# Fitting a Five-Helix Binder to a Greasy Groove with Charged Edges

How does a small protein hold a surface that is oily in the middle and charged at the rim? The target is a UBN2 domain-containing protein from Mesangiospermae. Its site is mostly helical. F16, V20, M21, L23, L56, M59, F60 and M63 offer nonpolar surface, while D9, E12, K52 and R55 carry charge, and Q13 and H17 can hydrogen bond. A binder must bury oily side chains without leaving polar groups unpaired.

Target sequence: MFNGLNFSDWCEQIQFHLGVMGLDLSLRVEKLATITDTSNDDEKNIHDAWEKSNRLSLMFMRMSVANNIKFALPHTESAKKFMKFVGERSQTTDKSLAGTLMATLTTMKFDGM

The binder is an 84-residue minibinder. Its helix 1 supplies most of the contacts, and helices 2 to 5 add the rest.

Starting binder sequence: SEEEELQEEALEVMAELLALRAQPDTPENDRAAEEFFRRHSRVFRRLKRYPVFRPRLRDLRENPPPGFGKTPFARRIYERMLAQ

Modelled complex:
């Protein structure tokens, strides 16, 4: 579960489980061009695999983020963008928590109790 | 499709596993982990039928990522998953 402090571990675990399931395509490659009437079977199959990977990866990541963080994230239909937003949220949270901890420690030290 | 339905169900199970492995190492959470694998044993049995799943589980067992099982509790959970 992503809780704002563990992005590297969370990202590694997400990628591991998606890789085991064969669903990590949308995180490794960009979306292919839109399918047309001239697209061949291989292009259609790759497109469908990419769309399935994106849909299921996003579902998995959304389930694996704490609710209080999930509400703060921008909406997206892209698994890769969602993961980027989680990373950005993690960096903001880290700075805020570090600042709060330093202020707390400073106050506690000078109480001299 | 049957494959996609299994994949969706399995990902829900894996999300629960991620939440579980982040919990403190307590007897209550050990029991919760045992119940988790019992409750989802059907999903793990079905996953083993897919050719891609078995080789990747073996790679995990032989070459765990550096952060895999950062705590003794997390390690026990992933070892239990591999034993399914």
């Amino acid at each position: 579960m992503f809780n704002g402090l563990n992005f590297s571990d969370w990202c590694e675990q997400i990628q591991f489980h998606l890789g085991v399931m064969g669903l990590d395509l949308s995180l490794r490659v960009e979306k292919l061009a839109t399918i047309t009437d001239t697209s061949n079977d291989d292009e259609k199959n790759i497109h469908d695999a990419w769309e399935k990977s994106n849909r299921l990866s996003l579902m998995f990541m959304r389930m694996s983020v704490a609710n209080n963080i999930k509400f703060a994230l921008p909406h997206t239909e892209s698994a890769k963008k969602f993961m980027k937003f989680v990373g950005e949220r993690s960096q903001t949270t880290d700075k805020s928590l570090a600042g709060t901890l330093m202020a707390t420690l400073t106050t506690m030290k000078f109480d001299g109790m | 499709s049957e494959e996609e339905e299994l994949q969706e169900e399995a990902l829900e199970v894996m999300a629960e596993l991620l939440a579980l492995r982040a919990q403190p190492d307590t007897p209550e959470n050990d029991r919760a982990a045992e119940e988790f694998f019992r409750r989802h044993s059907r999903v793990f049995r079905r996953l083993k039928r897919y050719p891609v799943f078995r080789p990747r589980l073996r790679d995990l067992r032989e070459n765990p990522p550096p952060g895999f099982g950062k705590t003794p509790f997390a390690r026990r959970i992933y070892e239990r998953m591999l034993a399914q």

Structures and binding verdicts alike are computed from predicted models, not measured. Each candidate below changes the template, meaning the best binder so far, and replaces it only if predicted to bind better.

## F to E at position 53, F to Y at position 68

What do F to E at position 53 and F to Y at position 68 do to predicted affinity for the target? They are predicted to reduce it greatly, so the template stays as it is. In the template, F53 on helix 3 packs against the target's V20, and F68 on helix 4 packs against F16. The candidate's model has no trustworthy placement, so its new contacts can't be read. A likely problem is E53, which would set a negative charge beside nonpolar V20, though the pair is not separated.

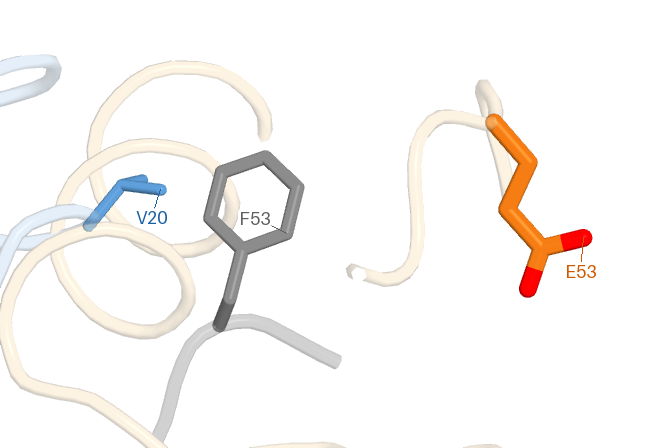
F to E at position 53 beside the target's V20, with the old side chain in gray, the new one in orange and the target in blue. Each close-up shows one of several predicted models, with close polar atoms joined by dashes; some don't hold up in repeat predictions, and the text doesn't count them.

## E to I at position 8, P to R at position 66

Are E to I at position 8 and P to R at position 66 neutral as far as predicted binding goes? No, they are predicted to be beneficial, and both are carried forward. E8 on helix 1 already lies against the target's L56 and M59, and I8 keeps both contacts. On helix 4, P66 has only a marginal contact with E12, whereas R66 hydrogen bonds to it through its backbone, as does neighboring G67. Swapping a charged side chain for an oily one probably suits L56 and M59, but the two changes share the gain.

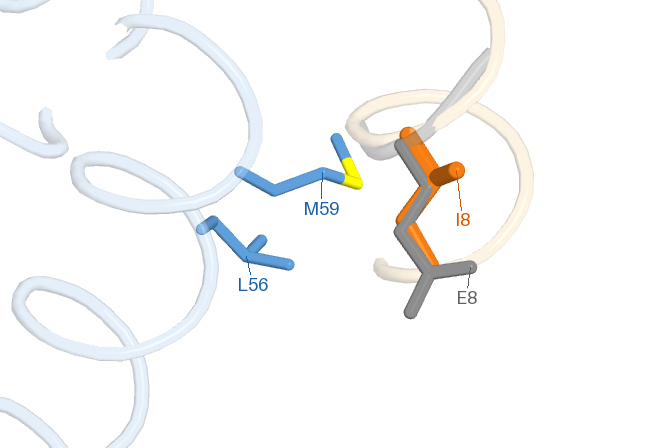
E to I at position 8, near the target's L56 and M59.

## R to A at position 21, L to S at position 60

Relative to the template, would R to A at position 21 and L to S at position 60 be expected to raise or lower predicted binding? Neither; the prediction is about the same, and the template stays. R21, on helix 1, forms a salt bridge with the target's D9 and packs on Q13, and A21 has no steady contact. On helix 3, S60 still touches F16, as L60 does. New contacts may offset the lost salt bridge: the binder's K70 now packs on D9, and E3 pairs with K52.

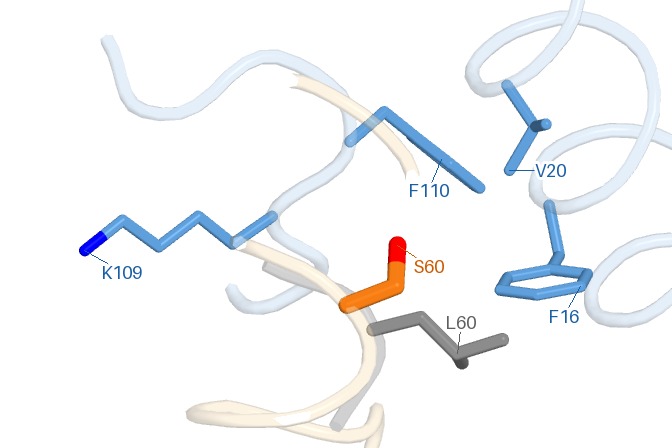
L to S at position 60, near the target's F16 and V20.

## Q to M at position 7, A to E at position 19

What do Q to M at position 7 and A to E at position 19 do to predicted affinity? They are expected to lower it by a wide margin, and neither is kept. Both positions are on helix 1. Q7 packs on the target's M21 and L23 and hydrogen bonds to K52; M7 keeps the oily contacts but loses the bond. E19 rests on M1, which A19 only grazes. The binder's E4 also leaves K52, and L11 leaves M59. M7 has no polar group to offer K52, which may be part of the cost.

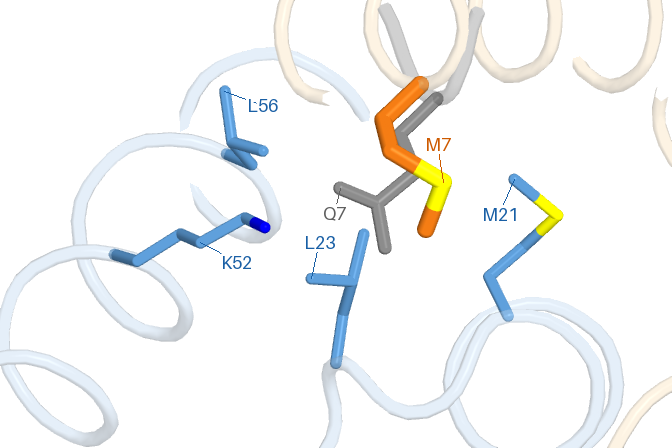
Q to M at position 7, near the target's M21, L23 and K52.

## L to Q at position 11, R to S at position 66

Are L to Q at position 11 and R to S at position 66 a neutral change for predicted binding? No, they are predicted to be strongly detrimental, and the template is unchanged. L11 sits mid-helix 1 among the target's L23, L56, M59 and F60, while R66 makes its backbone hydrogen bond to E12. The candidate's pose is too uncertain to show what replaces these contacts. A polar amide is plausibly a poor fit for that oily cluster, though S66 may contribute.

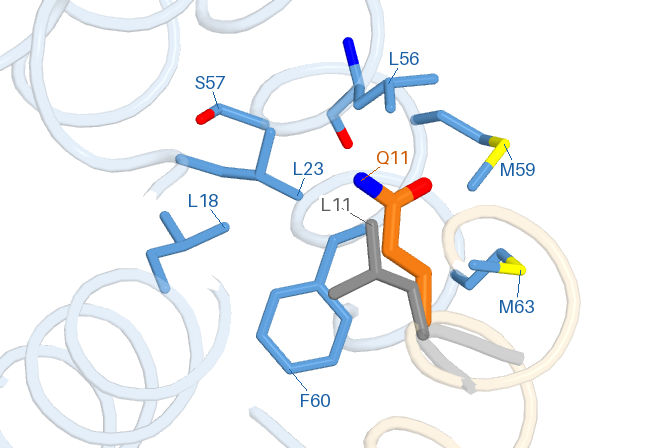
L to Q at position 11, near the target's L56, M59 and F60.

## F to V at position 53, Y to Q at position 78

Compared with the template, would F to V at position 53 and Y to Q at position 78 be expected to raise or lower predicted binding? The prediction is that they lower it, so both are dropped. F53 packs on the target's V20 and M21, but the smaller V53 only brushes them and G22. On helix 5, Y78 packs on Q13 and H17 and hydrogen bonds to both; Q78 gives these up and packs on F16 instead. Losing the aromatic ring and its hydroxyl probably hurts, but V53 changes at the same time.

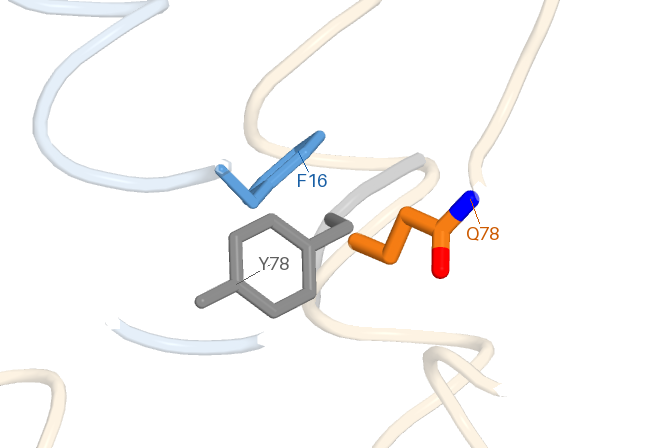
Y to Q at position 78, near the target's F16.

## I to L at position 8, F to W at position 53

What do I to L at position 8 and F to W at position 53 do to predicted affinity? The prediction is a large reduction, and the template stands. I8 packs on the target's L56 and M59, while L8 keeps only M59. W53 holds V20 but loses the M21 contact that F53 makes. Elsewhere, the binder's R56 gains a salt bridge with D24, while Q7 and L47 lose M21. The bulk of W may disturb the fit around helix 3, but the contacts don't show which substitution matters more.

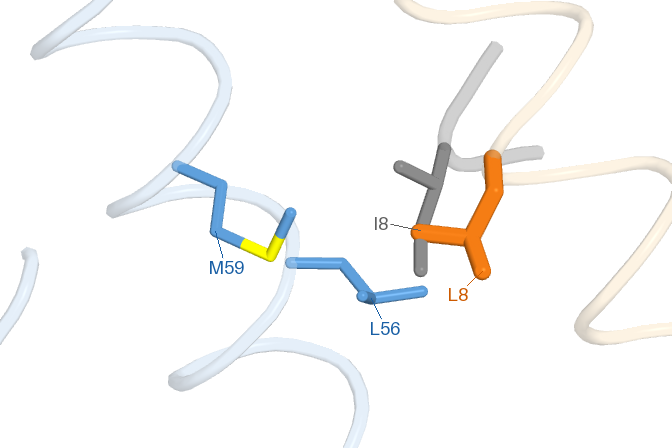
I to L at position 8, near the target's L56 and M59.

## L to P at position 18, F to L at position 68

Are L to P at position 18 and F to L at position 68 neutral as far as predicted binding goes? No, they are predicted to be severely detrimental, and neither is adopted. L18, on helix 1, packs on the target's Q13, H17 and F60; P18 keeps only Q13. L68 gains packing on Q13 and F16, where F68 makes only slight contact with Q13. The binder's R21 also loses its salt bridge with D9. Proline tends to disrupt helices, a likely reason for the drop despite the added contacts at L68.

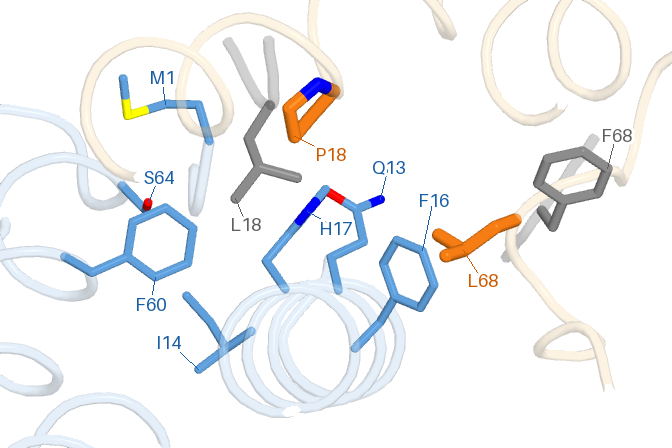
L to P at position 18 and F to L at position 68, near the target's Q13, F16, H17 and F60.

## L to I at position 18, F to Q at position 53

Would L to I at position 18 and F to Q at position 53 be expected to raise or lower predicted binding relative to the template? Neither; it is predicted to stay about the same, and the template is retained. I18 packs on the target's Q13, H17 and F60, just as L18 does. Q53 keeps V20 but gives up F53's contact with M21. I18 is as oily as L18 and similar in size, which fits the small effect, and an uncharged polar side chain seems tolerable at 53 in this pairing.

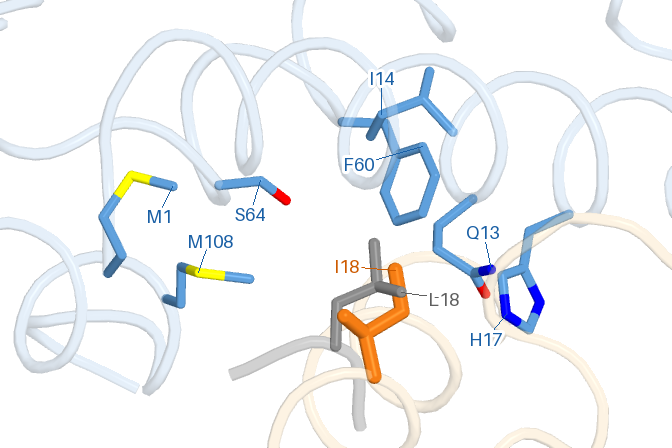
L to I at position 18, near the target's Q13, H17 and F60.

## E to D at position 12, K to R at position 70

What do E to D at position 12 and K to R at position 70 do to predicted affinity for the target? They are predicted to cut it sharply, so the template does not change. E12, on helix 1, packs on the target's M63, which the shorter D12 scarcely reaches. On helix 4, R70 forms a salt bridge with D9, where K70 has only a weak contact. The binder's I8 also loses M59, and L11 loses L23. One new salt bridge evidently doesn't make up for the rest; the shorter acid is a possible cause.

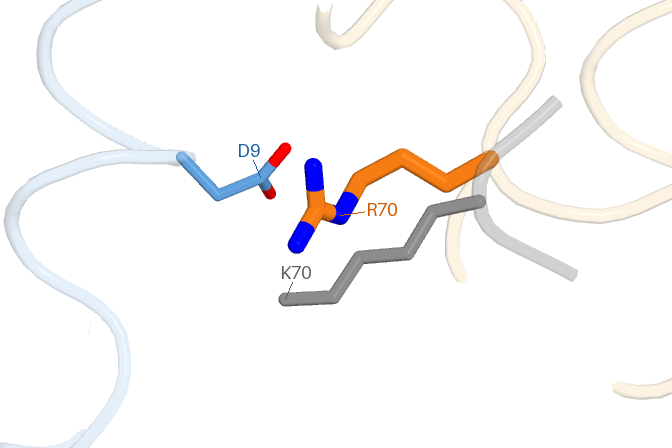
K to R at position 70, near the target's D9.

## M to S at position 14, P to K at position 65

Are M to S at position 14 and P to K at position 65 a neutral change for predicted binding? Yes, they are predicted to be roughly neutral, and the template is kept. M14, on helix 1, packs on the target's H17 and F60. S14 still touches both and adds a hydrogen bond to H17. In the loop before helix 4, P65 packs on E12, while K65 finds no steady partner. The new bond to H17 may offset the smaller oily surface of serine.

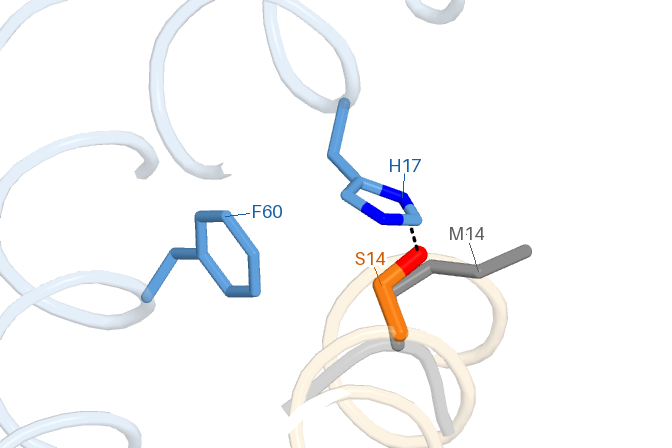
M to S at position 14, near the target's H17 and F60.

## E to I at position 4, R to Y at position 56

Against the template, would E to I at position 4 and R to Y at position 56 be expected to raise or lower predicted binding? The prediction is that they lower it, and by a lot; neither is carried forward. E4, at the start of helix 1, packs on the target's K52 and forms a salt bridge with R55. On helix 3, R56 hydrogen bonds to the backbone of G19 and packs on V20. The model gives no dependable pose for the replacements. I4 cannot pair with positive R55, a plausible part of the loss.

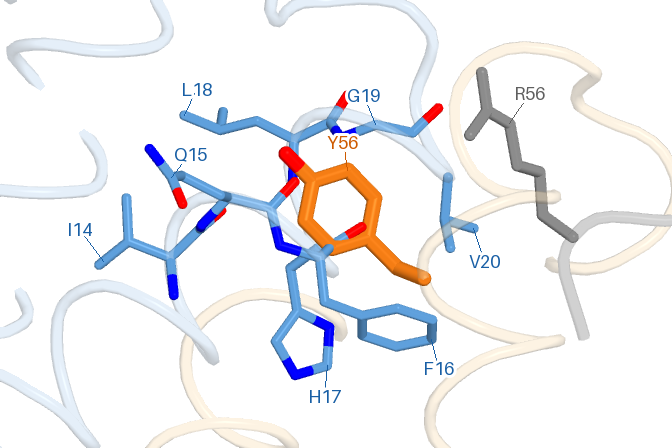
R to Y at position 56, near the target's G19 and V20.

## R to S at position 66, Y to R at position 78

What do R to S at position 66 and Y to R at position 78 do to predicted affinity? They are expected to reduce it, and the template remains. R66's backbone hydrogen bond to the target's E12 fades to a slight contact with S66. Y78 packs on and hydrogen bonds to Q13 and H17, but R78 settles on nothing. Giving up the tyrosine's ring and hydroxyl is a likely cost, shared to an unknown degree with position 66.

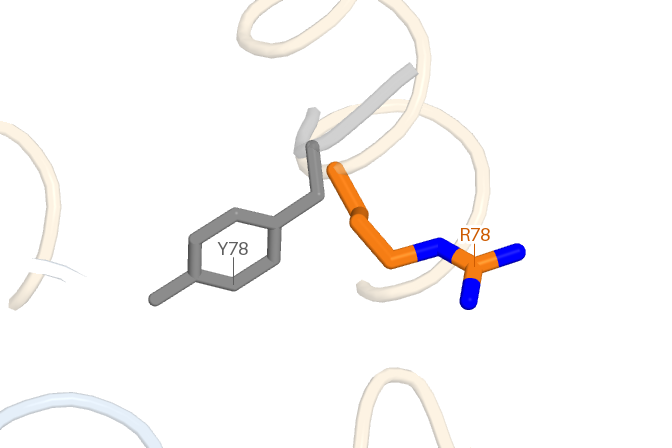
Y to R at position 78, with no target residue close enough to be drawn.

## L to Q at position 18, G to T at position 67

Are L to Q at position 18 and G to T at position 67 neutral as far as predicted binding goes? No, they are predicted to be detrimental, and the template carries on unaltered. Q18 gains hydrogen bonds to the target's Q13 and S64 but loses L18's packing on F60. T67 keeps the backbone bond to E12, adds another, and packs on D9. Meanwhile the binder's R21 loses its salt bridge with D9, and Y78 loses Q13. A polar side chain probably suits F60 less well than leucine does.

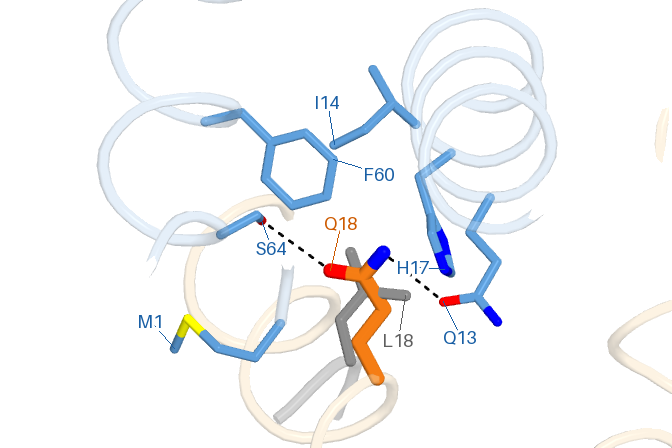
L to Q at position 18, near the target's Q13, F60 and S64.

## M to I at position 14, F to S at position 53

Relative to the template, would M to I at position 14 and F to S at position 53 be expected to raise or lower predicted binding? The prediction is that they raise it, and both join the template. I14 keeps M14's packing on the target's H17 and F60. S53 stays against V20 and hydrogen bonds to its backbone, though F53's contact with M21 goes. The binder's L11 trades L23 for M21, and E4 reaches L56. The added bond at S53 may help, but the gain belongs to the pair.

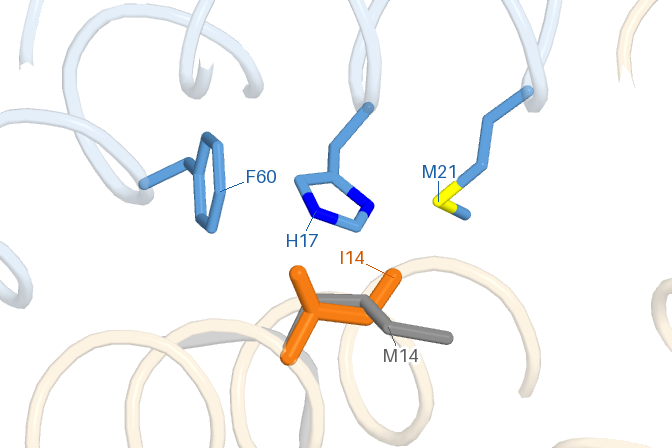
M to I at position 14, near the target's H17, M21 and F60.

## Q to E at position 7, L to M at position 18

What do Q to E at position 7 and L to M at position 18 do to predicted affinity? They are predicted to reduce it, so the template holds. E7 still packs on the target's M21 and turns the hydrogen bond with K52 into a salt bridge. M18 packs on Q13, I14, H17 and F60, more neighbors than L18 has, but the bond between L18's backbone and that of M1 is gone. The contacts otherwise look as good or better, so they don't clearly explain the result.

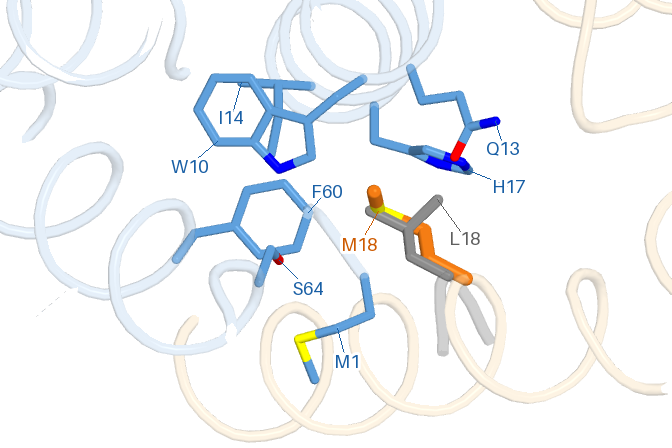
L to M at position 18, near the target's M1, Q13, H17 and F60.

## The best binder

The overall best is the template carrying I8, I14, S53 and R66, predicted to bind far better than the starting binder.

Best binder sequence: SEEEELQIEALEVIAELLALRAQPDTPENDRAAEEFFRRHSRVFRRLKRYPVSRPRLRDLRENPPRGFGKTPFARRIYERMLAQ

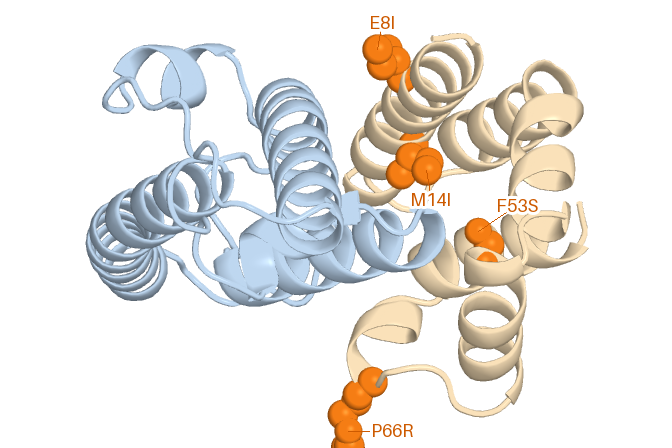
The whole final complex, target in pale blue and binder in pale orange, with the side chains that differ from the start shown as orange spheres.

## What this target wants from a binder

The predictions favor an oily face on helix 1. Positions 8, 11, 14 and 18 meet the target's L56, M59, F60 and H17. Isoleucine serves well at 8 and 14, and leucine is the safe choice at 11. At 18, leucine or isoleucine holds up, while proline, glutamine and methionine all appear in candidates predicted to be weaker. Serine at 14 also seems tolerable.

Around that face, polar partners matter. The predictions favor keeping Q7 near K52, E4 near R55, E12 near M63, and R56 by the backbone of G19, though every replacement there was tested alongside another change. Y78 is better supported: both glutamine and arginine come with weaker predicted binding. R66 looks worth keeping too, as serine there appears only in pairs predicted to do worse.

Position 53 needs no large ring. Serine belongs to a pair predicted to improve binding and glutamine to a neutral one, while glutamate, valine and tryptophan all sit in pairs predicted to weaken it. R21 and L60 look more forgiving, since changing both together is predicted to cost little.

What to avoid, then, is a polar amide or a helix breaker in the oily face, a negative charge beside V20, and any trade of a well-placed contact for a new one on the strength of contact lists alone. Several candidates gain hydrogen bonds or salt bridges and are still predicted to bind worse.